Shaping a minibinder against a carboxymuconolactone decarboxylase-like domain

A surface made of small nonpolar side chains, exposed backbone and scattered charges poses a problem of fit. A binder must cover the nonpolar patches without crowding them or leaving buried polar groups unpaired. The site studied here, several helices and a short loop on a carboxymuconolactone decarboxylase-like domain-containing protein from Alphaproteobacteria, was of this kind. All structures and binding effects described below were computed, not measured.

Target sequence: MTSEALHTDTYARGKALSEQVNPGMEEALQARYDALVPGLSRTIVDVAYGQFYTRGTVDEKTRLLATVAALAALGGQTRPQLKVNVASARAVGATREEISEIIFQMALYGGLPSMINALNAAIEVFEAEEAADG

Starting minibinder, 79 residues: MTREERNRKRFATIYQLLIEQLVKAGVLKSRDEVDELVELLRRADEQGKAGAVVFEISANGDDADPAAAYRRIKAALSR

At the start, binder helix 1 lay against target Q20 to P23, A87 to A91 and the helix around A128. Binder helix 3 formed backbone hydrogen bonds with target P23 and reached V84 and the stretch from A28 to Y33. Each design was made from, and compared with, the running best, initially this starting sequence.

(1) R10→K in helix 1 and F55→V in helix 3 gave a predicted gain. The lysine kept arginine's hydrogen bonds to target N22 and the V21 backbone, though not the one to S88. The valine stayed against target A28 and L29, exchanging R32 and Y33 for M25. A compact side chain may suit that nonpolar patch, but neither mutation was tested alone. Both were carried forward.

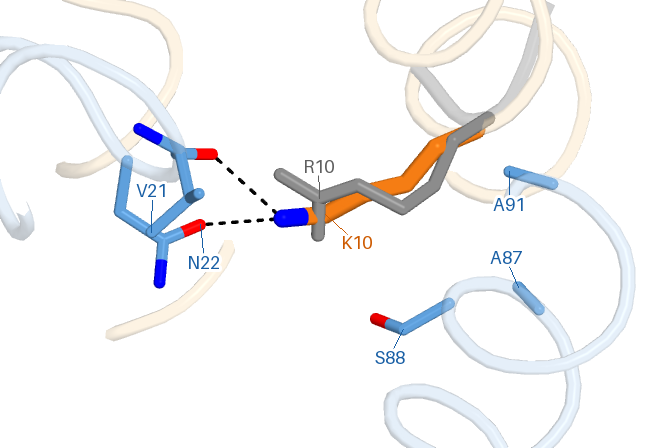
R10→K beside target V21, N22 and S88, with the old side chain gray, the new one orange and target residues blue. The close-ups each come from a single predicted structure, whose polar contacts are dashed; the description keeps to bonds found in a majority of the models.

(2) I14→F in helix 1 with K49→I in helix 3 produced a large predicted loss. The phenylalanine pressed against target V84 and A87, which isoleucine had only grazed, while position 49 remained marginal to the target loop. Binder K9 lost its salt bridge to target E129, and binder R3 its packing against target Q20. The bulky ring may have disturbed the seating of helix 1. Neither mutation was kept.

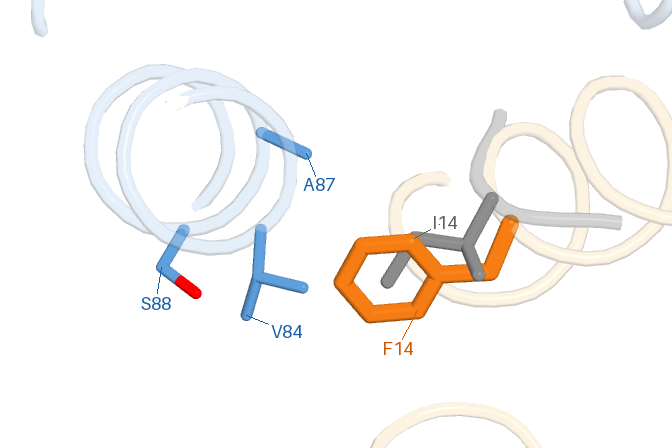
I14→F with target V84, A87 and S88.

(3) Q21→Y in helix 1 and V55→M left the prediction essentially unchanged. The tyrosine gave up a glancing contact with target K83. The methionine retained target M25, A28 and L29 and extended to R32, but binder A50 lost a backbone hydrogen bond to target P23. The patch apparently tolerated a longer, flexible side chain, and the running best stood.

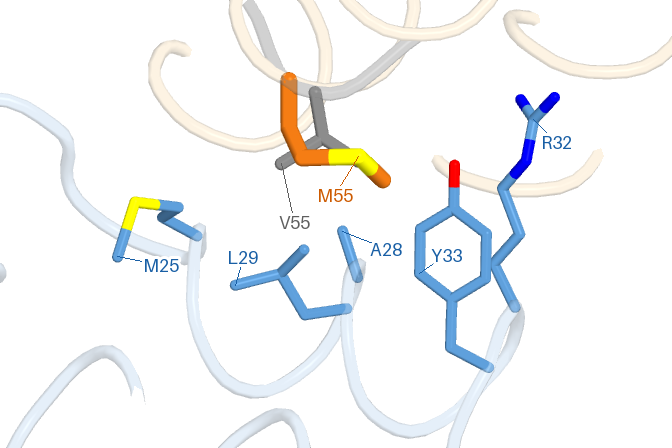
V55→M with target M25, A28, L29, R32 and Y33.

(4) A predicted loss followed I14→M together with E56→K in helix 3. The methionine settled against target V84 and A87, whereas the lysine lost glutamate's salt bridge to target R32 and found no lasting partner. Placing a positive charge near an arginine was a plausible cause, although a longer residue at 14 could also have contributed. The pair was discarded.

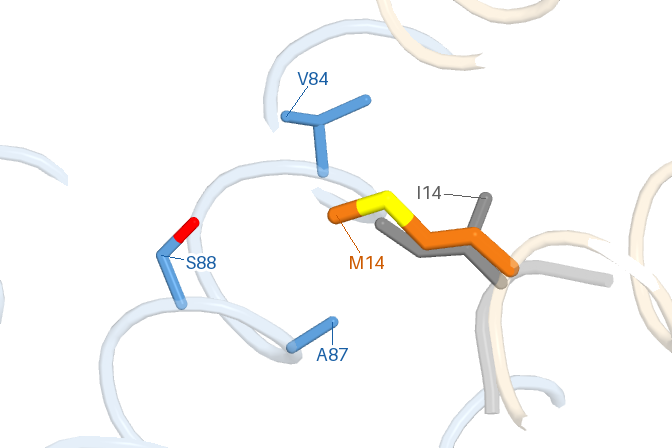
I14→M near target V84, A87 and S88.

(5) Combining K49→I and V54→N in helix 3 brought a predicted loss. Position 49 again only skimmed the target loop. The asparagine left target V84 and hydrogen-bonded to target N22, while binder K10 lost its own bond to that residue. The design thus seemed to sacrifice nonpolar packing merely to exchange one hydrogen bond for another, and it was set aside.

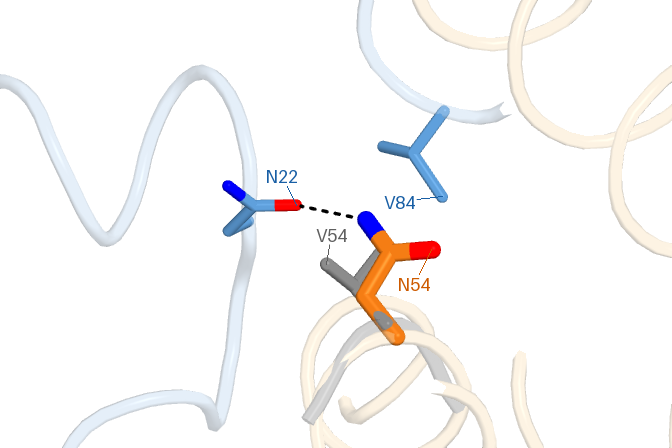
V54→N with target N22 and V84.

(6) R6→K in helix 1 and S58→I in helix 3 yielded a predicted gain. The lysine made looser contact with target A91 than arginine had. Position 58 gave up its backbone hydrogen bond to target Q81 but now packed against V84 as well as Q81, and binder K9 and I14 gained packing against target A91 and A87, respectively. Better burial of target V84 was a likely, though unisolated, contribution. This design became the running best.

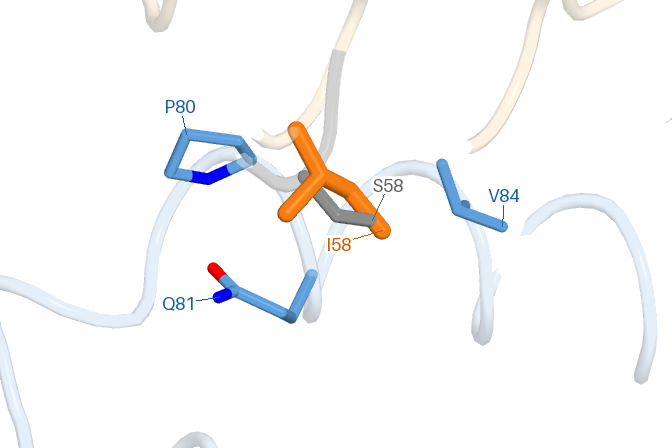
S58→I beside target P80, Q81 and V84.

(7) With L22→Y in helix 1 and P66→A in helix 4, the prediction held level. Neither position engaged the target consistently before or after mutation, and the running best was retained.

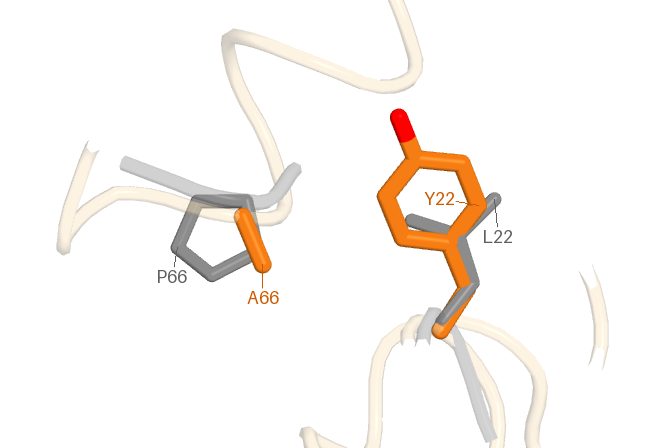
L22→Y and P66→A, with no target residue near enough to draw.

(8) V55→F and I58→N resulted in a predicted loss. The phenylalanine regained target R32 and Y33 at the expense of M25, and binder A59 lost contact with target R32. The asparagine restored the backbone hydrogen bond to target Q81 but released V84. This agreed with a preference for aliphatic residues at these positions, without showing which mattered more. Both mutations were dropped.

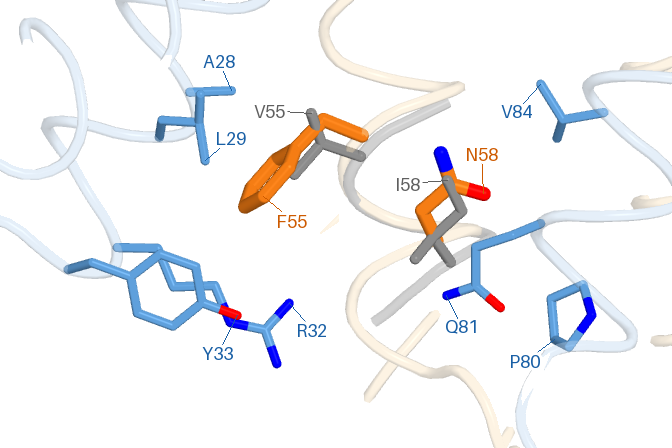
V55→F and I58→N with target A28, L29, R32, Y33, Q81 and V84.

(9) T13→V in helix 1 and A52→V in helix 3 made no appreciable predicted difference. Binder V13 kept target A87 and E129 but left A128, while binder V52 firmed up faint contacts with target G24 and A28. The salt bridge from binder K9 to target E129 disappeared, suggesting that it was dispensable. The running best did not change.

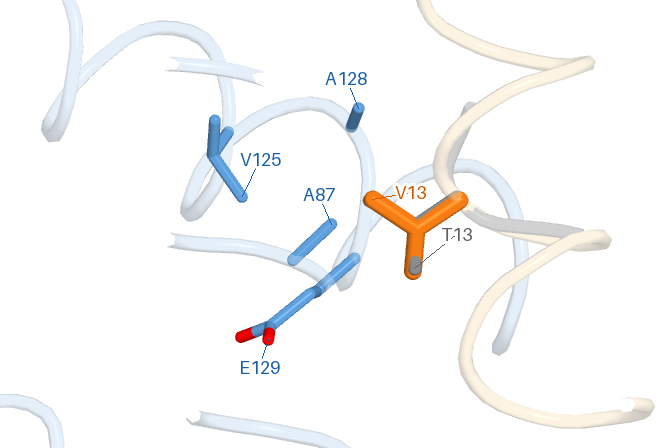
T13→V with target A87, V125, A128 and E129.

(10) Neither a predicted gain nor a loss came from D32→E in helix 2 with A52→V. Binder position 32 had no steady target partner, and the valine again rested on target A28. There appeared to be room for extra methyl groups at 52, but little reward. Neither mutation was adopted.

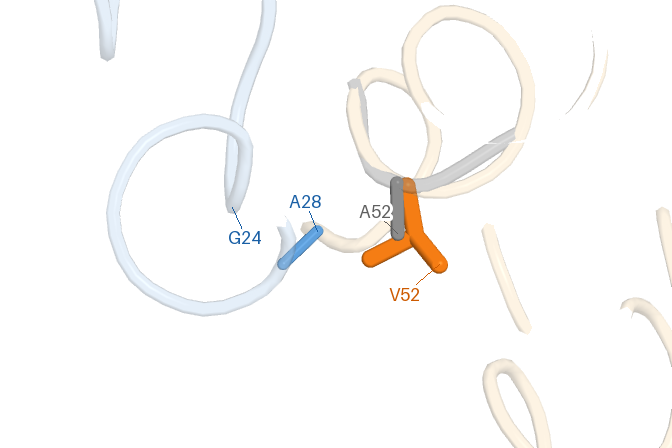
A52→V beside target G24 and A28.

(11) T13→V with the loop mutation G61→P was predicted to be about neutral. The valine again left target A128, and the proline met target Q77, whereas glycine had brushed P80. Salt bridges from binder K9 to target E129 and from binder D62 to target R79 were lost. Either they contributed little or the new packing offset them. The running best remained.

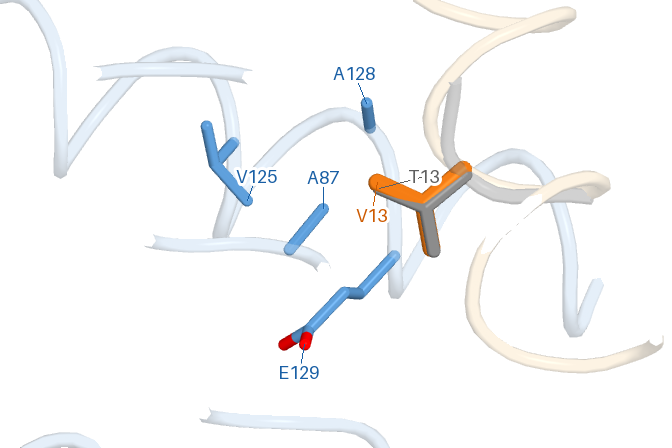
T13→V near target A87, V125, A128 and E129.

(12) R3→E in helix 1 and G51→S in helix 3 led to a predicted loss. The glutamate hydrogen-bonded to target Q20 but replaced a salt bridge to target E60 with a like-charge pairing. The serine added hydrogen bonds to the backbone of target N22 and P23 and contacted M25, which binder V55 no longer reached. Repulsion, crowding at the loop or both may have outweighed the new bonds, and the pair was rejected.

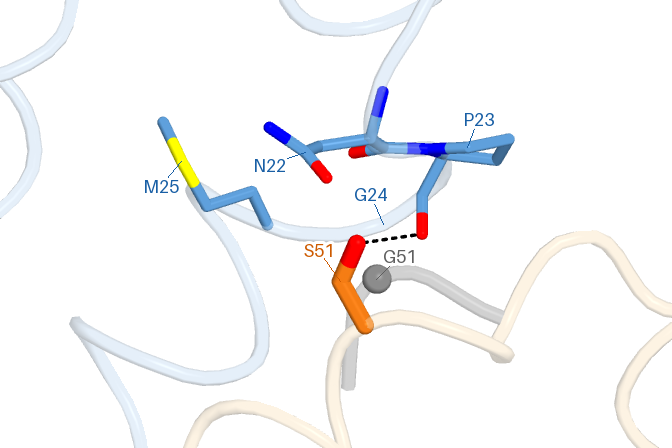
G51→S with target N22, P23, G24 and M25.

(13) The prediction scarcely moved for N7→I in helix 1 with V54→I. Position 7 traded a hydrogen bond to the target Q20 backbone for packing against Q20 and V21, perhaps an even exchange. Isoleucine at 54 preserved the nonpolar contact with target V84 that asparagine had lost. Neither was carried forward.

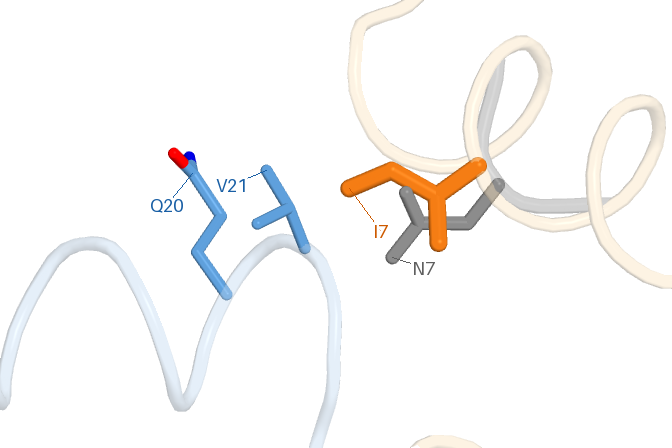
N7→I beside target Q20 and V21.

(14) T13→N with A59→M in helix 3 gave a predicted loss. The asparagine left target A128 and hydrogen-bonded to the E129 backbone, while the methionine kept target R32 and added Y33. These contacts did not readily explain the result. The running best was kept.

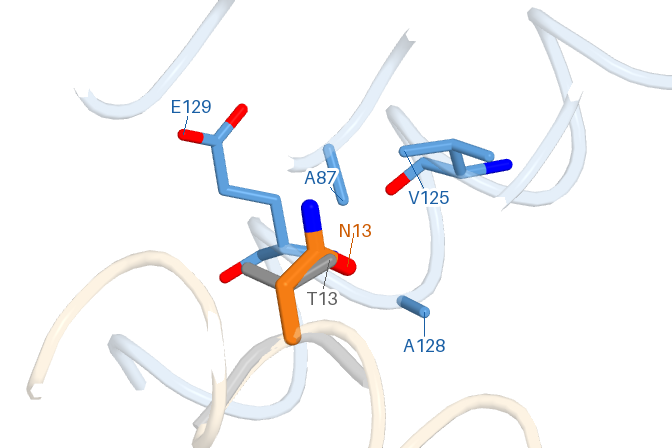
T13→N with target A87, V125, A128 and E129.

(15) R31→Q and L40→T, both in helix 2, had no clear predicted effect. Old and new side chains alike lacked stable target contacts, and the mutations were not retained.

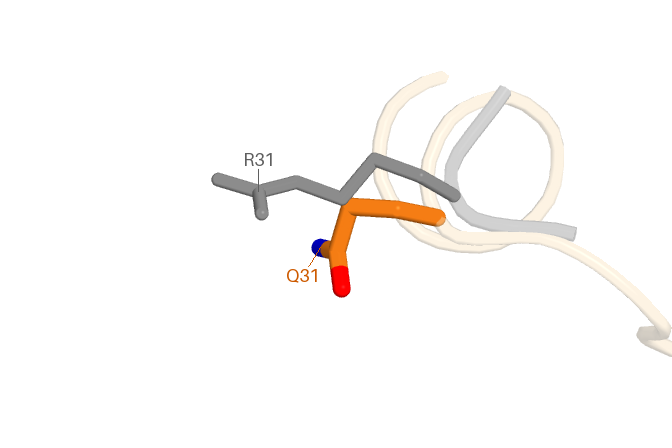
R31→Q, with no target residue close enough to show.

(16) For F11→Y in helix 1 with E56→D, the outcome was a predicted loss. The tyrosine exchanged packing against target P23 for hydrogen bonds to N22 and the V21 backbone. The aspartate kept its negative charge but lost the salt bridge to target R32, probably because it was too short. Binder D62 also lost its salt bridge to target K83. Either mutation could have been responsible, and neither was kept.

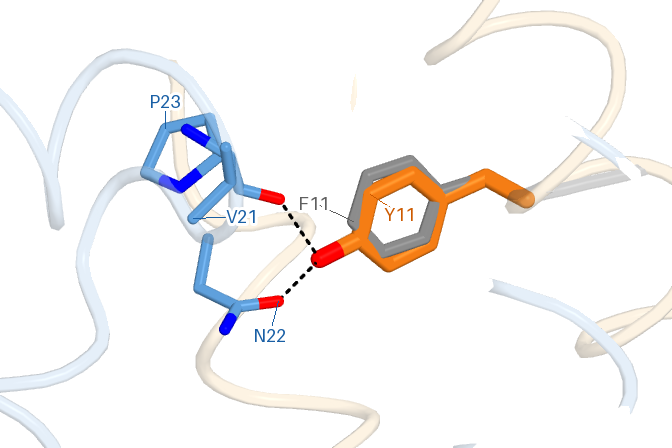
F11→Y beside target V21, N22 and P23.

The best design overall was design 6, carrying R6→K, R10→K, F55→V and S58→I. It represented a large predicted gain over the start, with a confidently modelled interface.

Final sequence: MTREEKNRKKFATIYQLLIEQLVKAGVLKSRDEVDELVELLRRADEQGKAGAVVVEIIANGDDADPAAAYRRIKAALSR

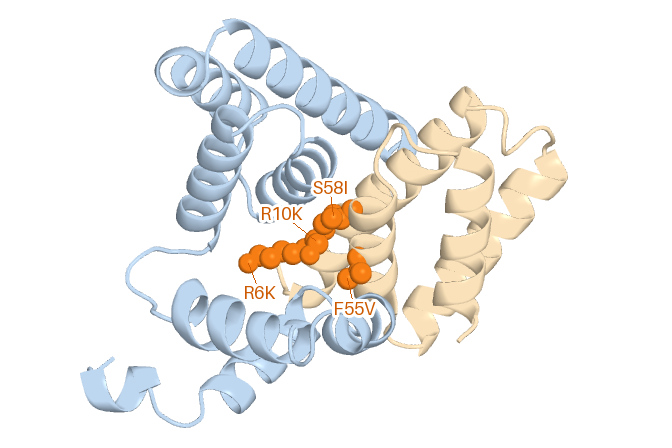
The whole final complex, with the target pale blue, the binder pale orange and side chains that differ from the start as orange spheres.

Because mutations came in pairs, preferences at single positions remained inferences. On binder helix 3, the predictions favored an aliphatic face: valine or isoleucine at 54 and isoleucine at 58 over target V84, and valine or methionine at 55 against target M25, A28 and L29. Binder G48 and G51 bonded to the backbone of the target loop. Along helix 1, the favored arrangement had K10 hydrogen-bonding to target V21 and N22, F11 against target P23, threonine or valine at 13 and isoleucine at 14 near target A87, and Q16 and L17 on the target helix around A128.

The predictions also favored complementary charges with enough reach, notably binder R3 for target E60 and binder E56 for target R32. They disfavored designs that reversed those charges, shortened the acid at 56, placed phenylalanine or methionine at 14, or put asparagine at 54 or 58. Designs that acquired hydrogen bonds while surrendering nonpolar packing repeatedly showed predicted losses, so the modelled site appeared best served by covering its nonpolar patches while keeping those charge pairs intact.